Target, a RelE/ParE family toxin of a type II toxin-antitoxin system from Algoriphagus (possibly a single domain): MARKQIVWSNLASTELASILDFYTVRNNSSRYSLKLLDEIEKVVSALIDNEHLGRLATNKFTRILPFKYYLIFYEVNQHQIEIISIWDNRQNPERKKVH

Starting binder, a nanobody of 124 residues: QVQLVESGGGLVQPGGSLRLSCAASGFEVVLYDMAWFRQAPGKEREGVSWLRAGSGKTTYVDSVKDRFTISRHNANNTVYLQMNMLKPEDTAIYYCAAQPPLLPSLGEEAFAYWGQGTQVTVSS

Backbone model:
Amino acid sequence: MARKQIVWSNLASTELASILDFYTVRNNSSRYSLKLLDEIEKVVSALIDNEHLGRLATNKFTRILPFKYYLIFYEVNQHQIEIISIWDNRQNPERKKVH
Amino acid sequence: QVQLVESGGGLVQPGGSLRLSCAASGFEVVLYDMAWFRQAPGKEREGVSWLRAGSGKTTYVDSVKDRFTISRHNANNTVYLQMNMLKPEDTAIYYCAAQPPLLPSLGEEAFAYWGQGTQVTVSS
Repeated sequence: MARKQIVWSNLASTELASILDFYTVRNNSSRYSLKLLDEIEKVVSALIDNEHLGRLATNKFTRILPFKYYLIFYEVNQHQIEIISIWDNRQNPERKKVH
Repeated sequence: QVQLVESGGGLVQPGGSLRLSCAASGFEVVLYDMAWFRQAPGKEREGVSWLRAGSGKTTYVDSVKDRFTISRHNANNTVYLQMNMLKPEDTAIYYCAAQPPLLPSLGEEAFAYWGQGTQVTVSS
């Protein structure tokens, strides 16, 4: 059987870029941001072999995978695993992002 | 604000070489998916080469494979397209483009940031 593909939504990719840009500015270096990008890509790729690793959300089709201080929201369909959002768990959900 | 500025275009004979540069500001090229697109007269704009955020994995359209090389130099925040063995068919305006990391689409509709383009003309 063909393995499912990991597909990043525009929202998730934009949120990731914001997180990475924030650390690059704060640290005056992209070193941590590059490490984080690599780690996030790797943990998400592991879903191909364990698509139900994240807990099921109350809407019964979104799954939530904690990774470090982040929540990764994803959905599984017949052919792909879609990364729909990534969120810094330390921030108040009602606060606007600093950028 | 994000800016992409291409340079290095020009007139060259068939078989010649050019190196295009794309200087970026407002973001780090290493953290974004970067690409070169081109538009020949009377044709649709098409993707040429892509460079993935982080890993730097490269992808090329078949017509330029083994002749063109995309690369980046993080210290000066610049992406390059080395074009060798140029053919008249490579005549086009070449555009540098960027998108947030890891998006699945390689098509122009997925790219949010664009330079103004640089003309490459390959003529006898």

The site lay on the target's helices, spanning Asn10 to Thr24 and Ser33 to Glu41, and extended to the strand at Trp8. The nanobody reached it with all three complementarity-determining loops (CDRs). Residues are numbered sequentially along each chain, without an antibody scheme. All structures and outcomes were computational predictions, untested by experiment. Each step introduced substitutions into the best binder so far, termed the reference.

## Step 1: A53M/L102M/L103Y

In the binder's CDR2, Ala53 grazed target Leu37. In CDR3, Leu102 lay against the target's Trp8, Leu37 and Glu41, and Leu103 against its Asn10 and Ser13. After A53M/L102M/L103Y, the binder was predicted to bind far more loosely. No reliable complex emerged, perhaps because longer or bulkier side chains crowded the interface.

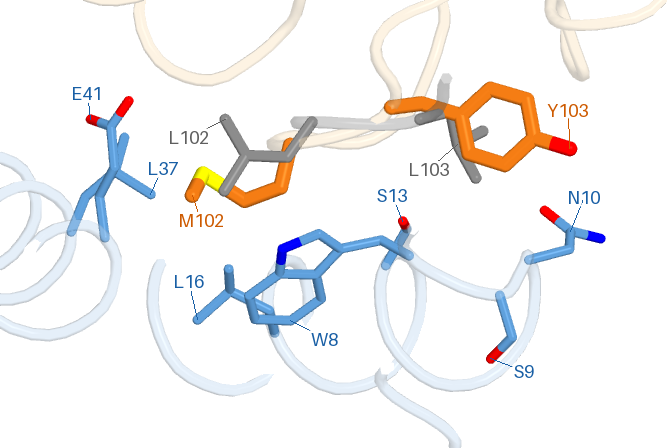
L102M and L103Y near target Trp8, Ser13 and Leu37, with old side chains gray, new ones orange and target residues blue. Here and below, any dashes link polar atoms that lie close in one sampled model; a bond that most other predictions lack is treated as absent in the text.

## Step 2: Q99R/L106R

Neither Gln99 nor Leu106, both in CDR3, had a persistent contact with the target. The predicted interaction benefited from Q99R/L106R, and the variant became the reference. The arginines made no lasting contacts either, so any effect was presumably indirect, through loop conformation or charge.

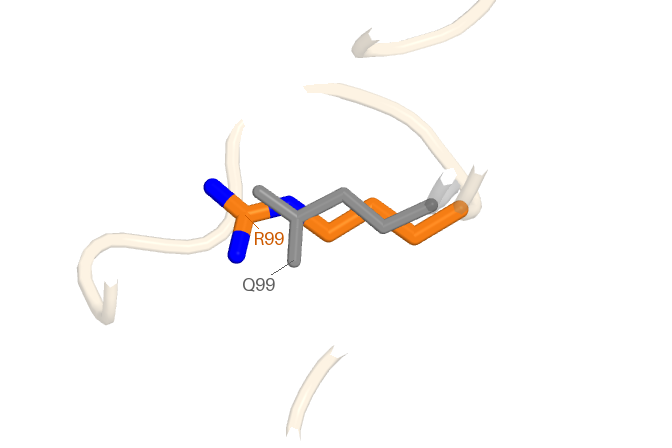
Q99R, with no target residue near enough to be drawn.

## Step 3: R52K/A53I

Binder Arg52 formed a salt bridge with target Glu41, while its neighbour Ala53 brushed target Leu37. The computed binding outlook for R52K/A53I was strongly negative, and the binder could not be placed with confidence. Lysine preserved the charge, making the bulky isoleucine the likelier cause, although it was not tested alone.

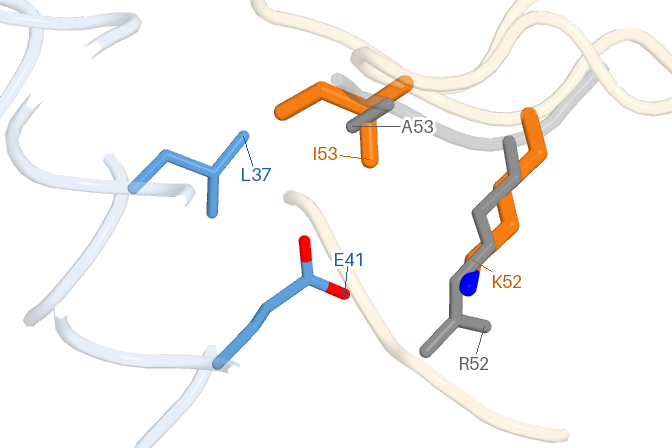
R52K and A53I beside target Leu37 and Glu41.

## Step 4: P100N/P101I

The binder's Pro100 and Pro101 hydrogen-bonded through their backbone to target Ser13. The first rested on the target's Ser13 and Thr14, the second on its Leu16 and Ala17. The net result of P100N/P101I was much poorer predicted binding, with no dependable pose. Proline restricts backbone rotation, so the pair may have held CDR3 in a shape that fitted the helix.

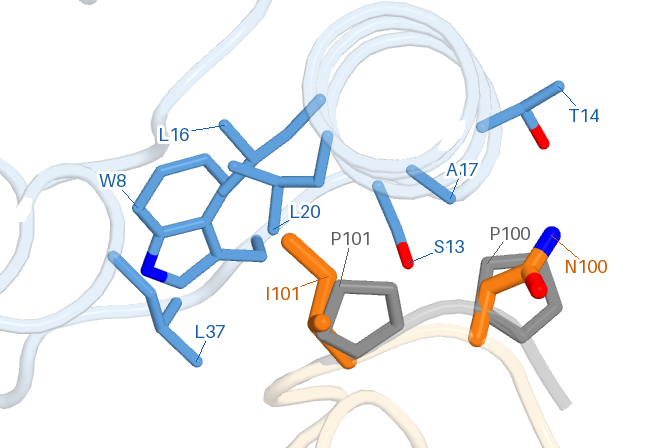
P100N and P101I along target Ser13, Thr14, Leu16 and Ala17.

## Step 5: G54I/L102R

Binder Gly54 lightly touched the target's Leu34 and Leu37, and binder Leu102 occupied the patch formed by target Trp8, Leu37 and Glu41. After G54I/L102R, binding was expected to be much looser, and the binder's position became uncertain. Despite the nearby glutamate, arginine probably suited this largely nonpolar patch poorly, and isoleucine may have lacked room.

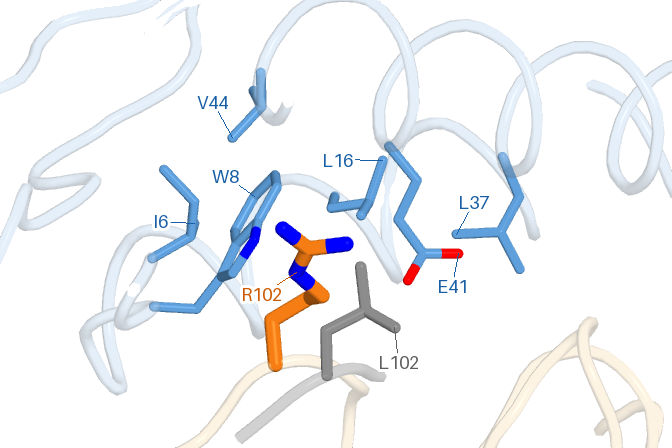
L102R near target Trp8, Leu37 and Glu41, with the variant superimposed on the reference pose.

## Step 6: V30S/R52K/P101L

In CDR1, Val30 sat against target Leu34. Binder Arg52 paired with target Glu41, and binder Pro101 met the helix at target Ser13, Leu16 and Ala17. The modelled interaction suffered heavily with V30S/R52K/P101L, leaving no credible complex. Loss of the valine's nonpolar contact or of the proline's rigidity could have accounted for this.

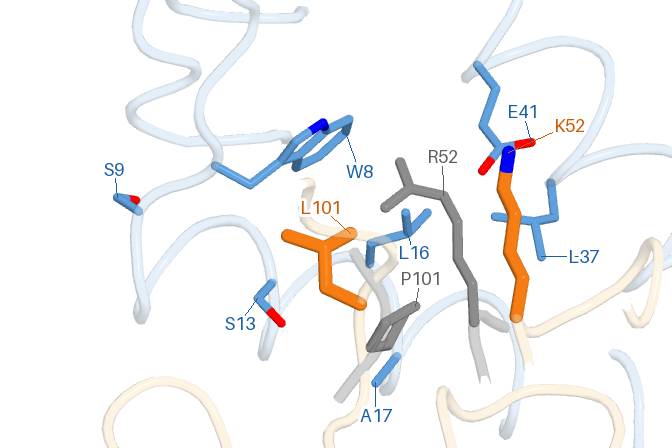
R52K and P101L with target Ser13, Leu16, Ala17 and Glu41.

## Step 7: V30I/P101E

These substitutions also replaced binder Val30, next to target Leu34, and binder Pro101, over target Leu16 and Ala17. The predicted outlook for V30I/P101E was very unfavourable, and no arrangement could be trusted. Valine to isoleucine is conservative, so suspicion fell mainly on the glutamate, which put a charge where a rigid ring had covered nonpolar surface.

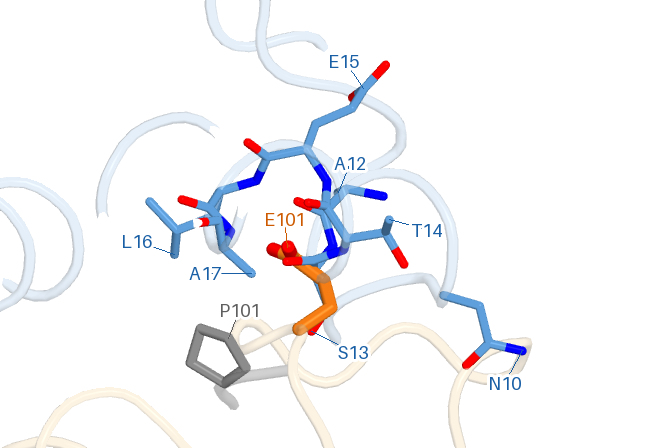
P101E, overlaid on the reference pose, beside target Ser13, Leu16 and Ala17.

## Step 8: Y32N/A53D/P100I

Binder Tyr32 leaned on target Asp21 and hydrogen-bonded to it. Binder Ala53 skimmed target Leu37, and binder Pro100 engaged target Ser13 and Thr14. On balance, Y32N/A53D/P100I gave far poorer computed binding, without a well-defined complex. Each change was a plausible cause: asparagine has less reach than tyrosine, aspartate brought charge towards a leucine, and isoleucine removed a backbone restraint.

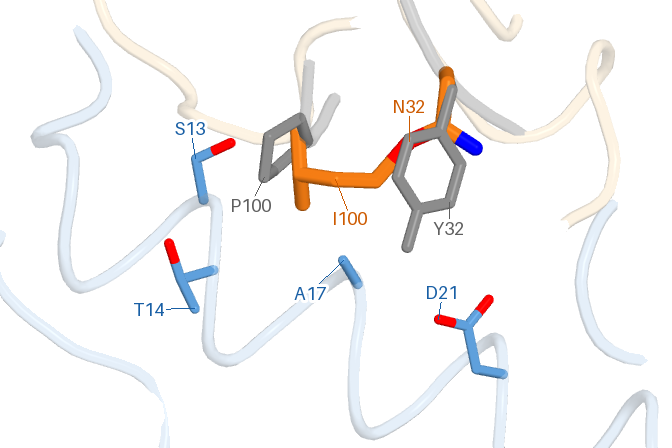
Y32N and P100I, shown on the reference pose, with target Ser13, Thr14, Ala17 and Asp21.

## Step 9: P100G/P104Y

Binder Pro100 lay on target Ser13 and Thr14, whereas binder Pro104 by then only grazed the target's Val7 and Trp8. After P100G/P104Y, the binder was predicted to hold much more loosely. It shifted position, neither new residue kept a stable contact, and the salt bridge from binder Arg52 to target Glu41 disappeared. Flexible glycine may have let the loop lose its shape, though the large tyrosine could have contributed.

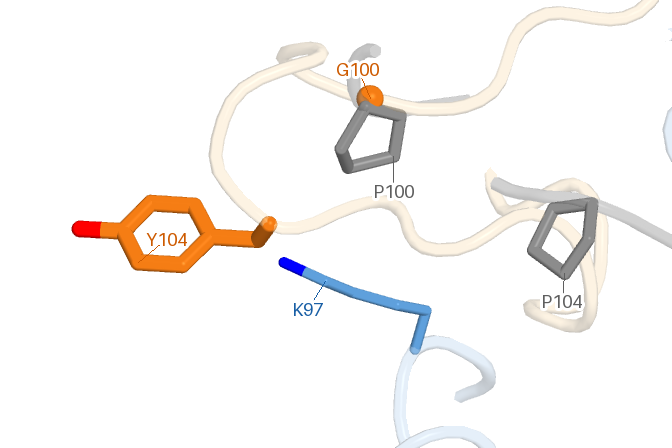
P100G and P104Y with target Lys97, the earlier binder superimposed on the new pose.

## Step 10: P104T/S105D

Binder Pro104 made marginal contact with target Val7 and Trp8, and binder Ser105 had no regular partner. The modelled interaction gained from P104T/S105D, which was carried into the reference. Neither new residue touched the target consistently, but binder Leu103 exchanged its contact with target Asn10 for one with Trp8. The loop may have relaxed enough to give this leucine a more suitable, aromatic partner.

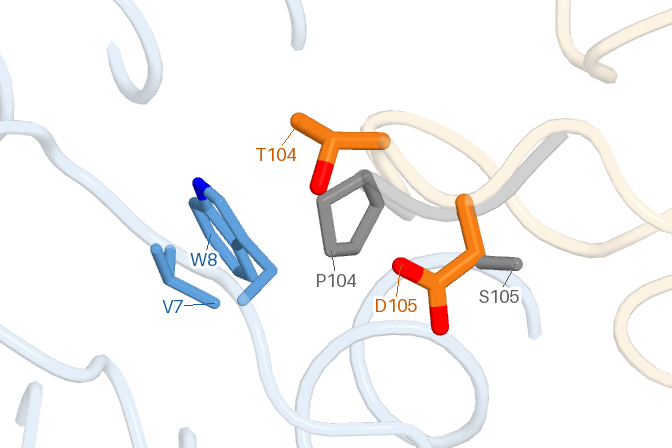
P104T and S105D near target Val7 and Trp8.

## Step 11: R52K/L102I

Both original residues met target Glu41, binder Arg52 through its salt bridge and binder Leu102 while also covering target Trp8 and Leu37. The computed outlook for R52K/L102I was markedly negative. Lys52 retained the salt bridge, but of the leucine's partners Ile102 kept only Trp8. Elsewhere, binder Tyr32 stopped resting on target Asp21, Pro100 lost its hydrogen bond to target Ser13, and Pro101 left target Ala17. Isoleucine branches closer to the backbone than leucine, and this difference in shape probably unsettled the interface.

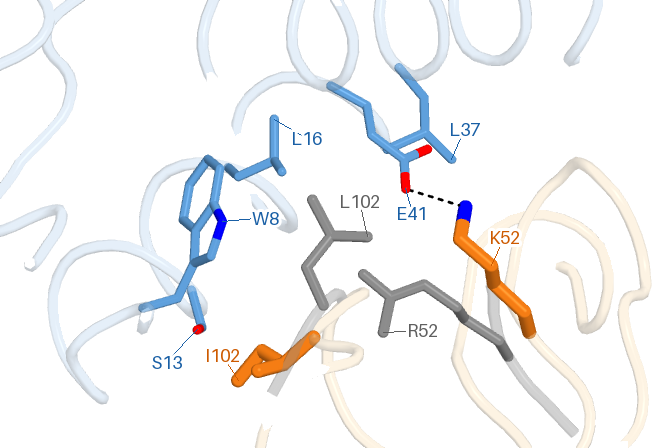
R52K and L102I with target Trp8, Leu37 and Glu41.

## Step 12: A53V/L102S/L103N

The binder's Leu102 and Leu103 now shared target Trp8, the former also reaching Leu37 and Glu41 and the latter Ser13. Binder Ala53 remained at the edge of target Leu37. Overall, A53V/L102S/L103N brought much weaker predicted binding and no convincing pose. Small polar residues presumably could not replace the hydrophobic cover of the leucines, and valine may have added crowding.

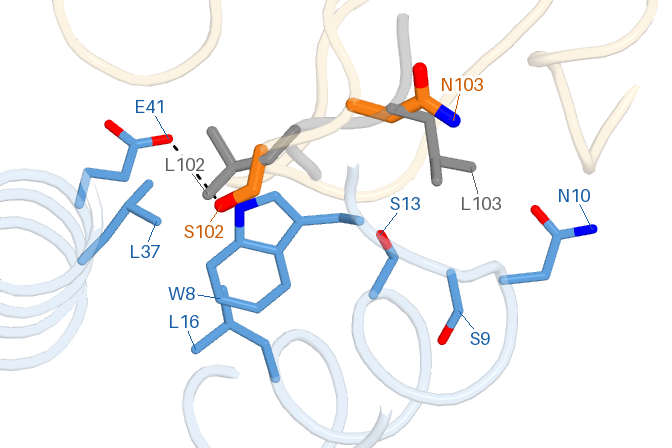
L102S and L103N facing target Trp8, Ser13, Leu37 and Glu41.

## Step 13: E28D/E108P

Glu28 in CDR1 rested against target Thr24, while Glu108 in CDR3 had no sustained contact. After E28D/E108P, the binder was expected to bind about as before, and the reference was retained. The shorter Asp28 only brushed target Thr24 and Ser30, and Pro108 found no steady partner. The peripheral contact with Thr24 seemed to matter little, unless the substitutions offset each other.

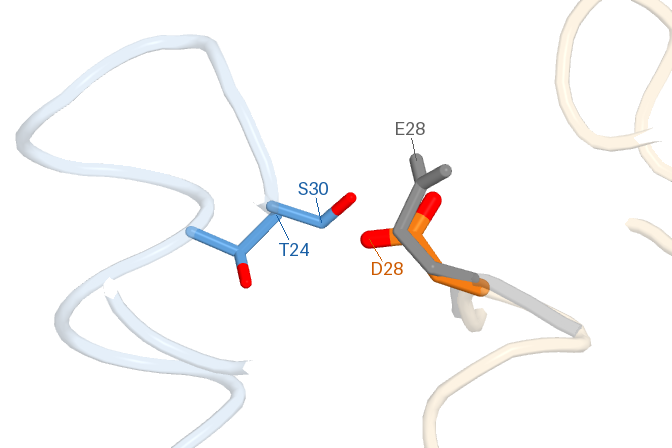
E28D beside target Thr24 and Ser30.

## Step 14: P100V/P101R

In this reference, the binder's Pro100 and Pro101 together covered target Ser13, Thr14, Leu16 and Ala17, with their backbone bonded to Ser13. The predicted interaction deteriorated sharply with P100V/P101R, and the complex could not be modelled reliably. As in step 4, the loop probably lost rigidity, here with the added burden of a long, charged side chain over nonpolar residues.

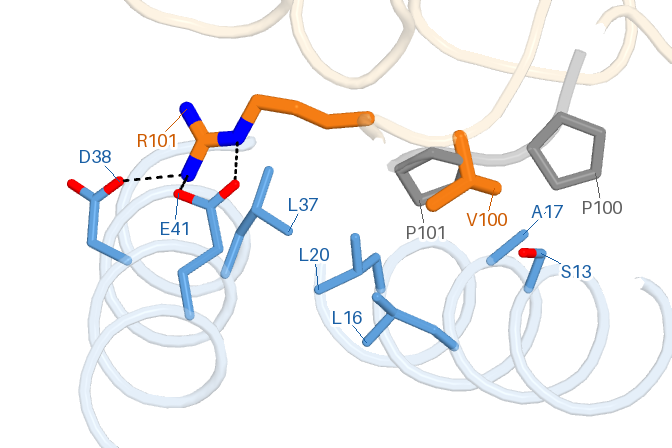
P100V and P101R near target Ser13, Leu16, Ala17 and Leu37.

## Step 15: V30A/R52V/P100S

Each loop was altered at a contact: Val30 on target Leu34, Arg52 on target Glu41, and Pro100 on target Ser13, Thr14 and Ala17. The modelled outlook for V30A/R52V/P100S was very poor, with the binding mode unresolved. Reduced nonpolar surface, loss of the positive charge and a freer backbone could all have contributed.

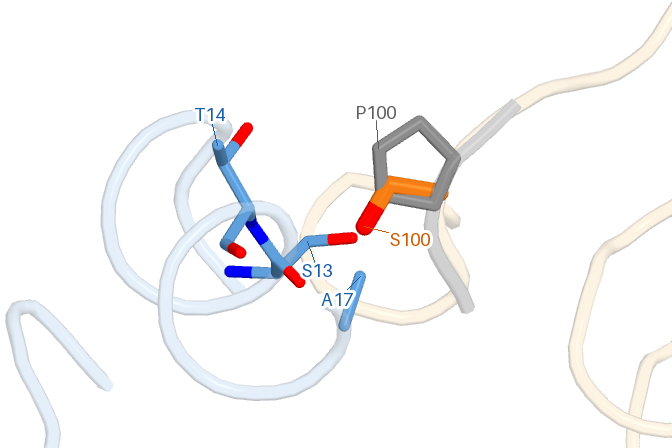
P100S, placed on the reference pose, with target Ser13, Thr14 and Ala17.

## Step 16: R52G/G54Q

Binder Arg52 supplied the salt bridge to target Glu41, and binder Gly54 lay just within reach of target Leu34 and Leu37. Taken together, R52G/G54Q gave much poorer predicted binding. Gln54 settled against target Leu34, but Gly52 had no stable contact. The added packing apparently did not compensate for the missing charge pair.

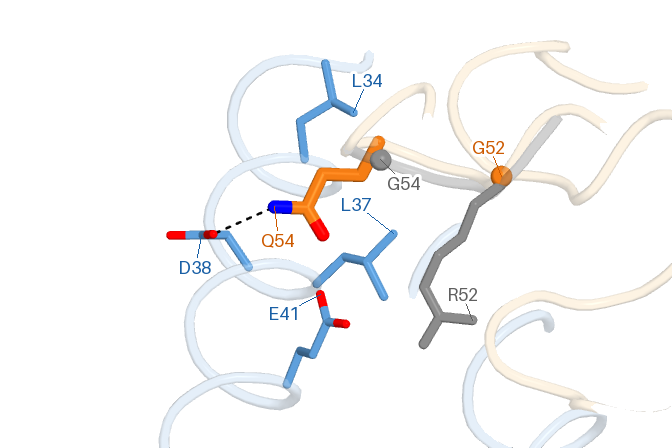
R52G and G54Q near target Leu34, Leu37 and Glu41.

## Step 17: R52K/E108P/A112D

Binder Arg52 was paired with target Glu41, whereas Glu108 and Ala112 in CDR3 made no lasting contact. After R52K/E108P/A112D, the binder was predicted to bind more tightly, and it became the reference. Lys52 maintained the salt bridge, while Pro108 and Asp112 stayed clear of the interface. The contacts did not explain the gain, but lysine was evidently tolerated, suggesting that its companion substitutions had caused the losses in steps 3, 6 and 11.

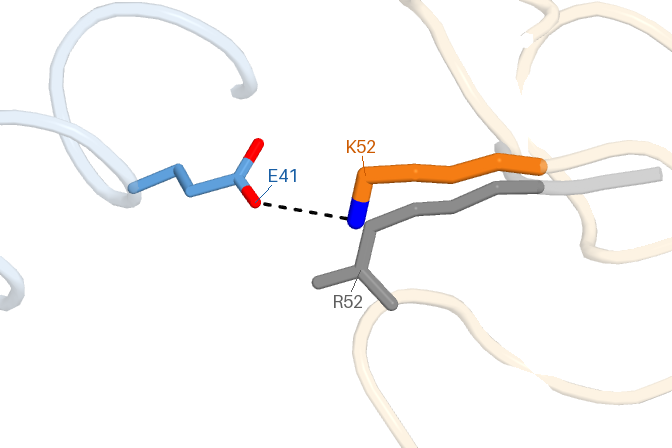
R52K beside target Glu41.

## Step 18: Y32D/P100R

Binder Tyr32 contacted and hydrogen-bonded to target Asp21, and binder Pro100 sat on target Ser13, Thr14 and Ala17. The computed interaction suffered greatly with Y32D/P100R, and no trustworthy pose remained. The new aspartate would be expected to repel Asp21, while arginine removed the compact, rigid ring from the helix surface.

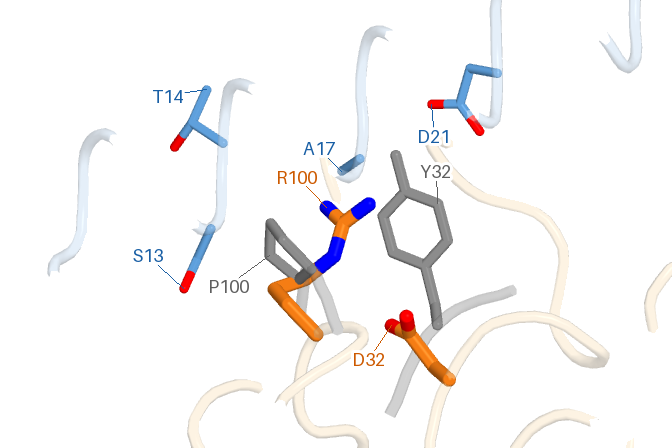
Y32D and P100R with target Ser13, Thr14, Ala17 and Asp21.

## The resulting design and the target's preferences

The best design came from step 17: QVQLVESGGGLVQPGGSLRLSCAASGFEVVLYDMAWFRQAPGKEREGVSWLKAGSGKTTYVDSVKDRFTISRHNANNTVYLQMNMLKPEDTAIYYCAARPPLLTDRGPEAFDYWGQGTQVTVSS

It carried R52K/Q99R/P104T/S105D/L106R/E108P/A112D, had a confidently modelled interface, and was predicted to bind far better than the starting nanobody. Of its substituted residues, only Lys52 contacted the target consistently.

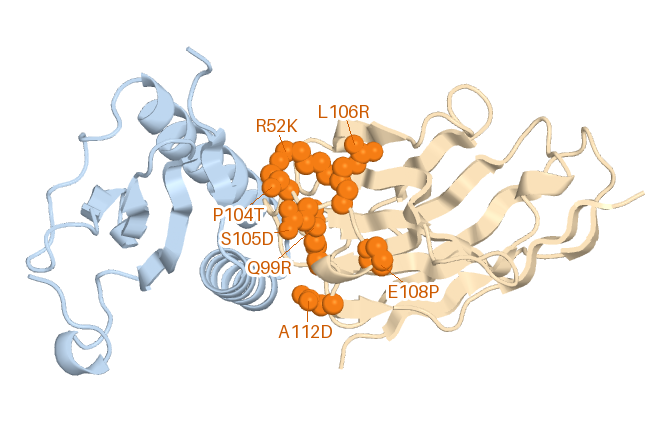
The final complex, with the target pale blue, the binder pale orange and side chains differing from the start as orange spheres.

The predictions favoured an intact CDR3 core. Binder Pro100 and Pro101 provided a rigid, compact segment on the target helix from Ser13 to Ala17, with backbone hydrogen bonds to Ser13. Binder Leu102 covered target Trp8, Leu37 and Glu41, and Leu103 lay on target Trp8 and Ser13. Every variant that altered this core fared much worse, even one with isoleucine at 102, although each carried more than one substitution.

Around the core, the models favoured a positive side chain, lysine or arginine, at binder position 52 opposite target Glu41, and a tyrosine at 32 to hydrogen-bond with target Asp21. Nonpolar Val30 and Leu31 in CDR1 covered target Leu34, with Leu31, which was never varied, also reaching target Leu20 and Ser33.

The predictions argued against replacing either core proline, putting polar or charged residues in place of the core leucines, removing the charge at 52 or placing an acid opposite target Asp21. Larger residues at binder positions 53 and 54 appeared only in much poorer variants, which tentatively favoured keeping both small. Every predicted gain involved CDR3 positions with little or no target contact, making these the most promising places for further variation.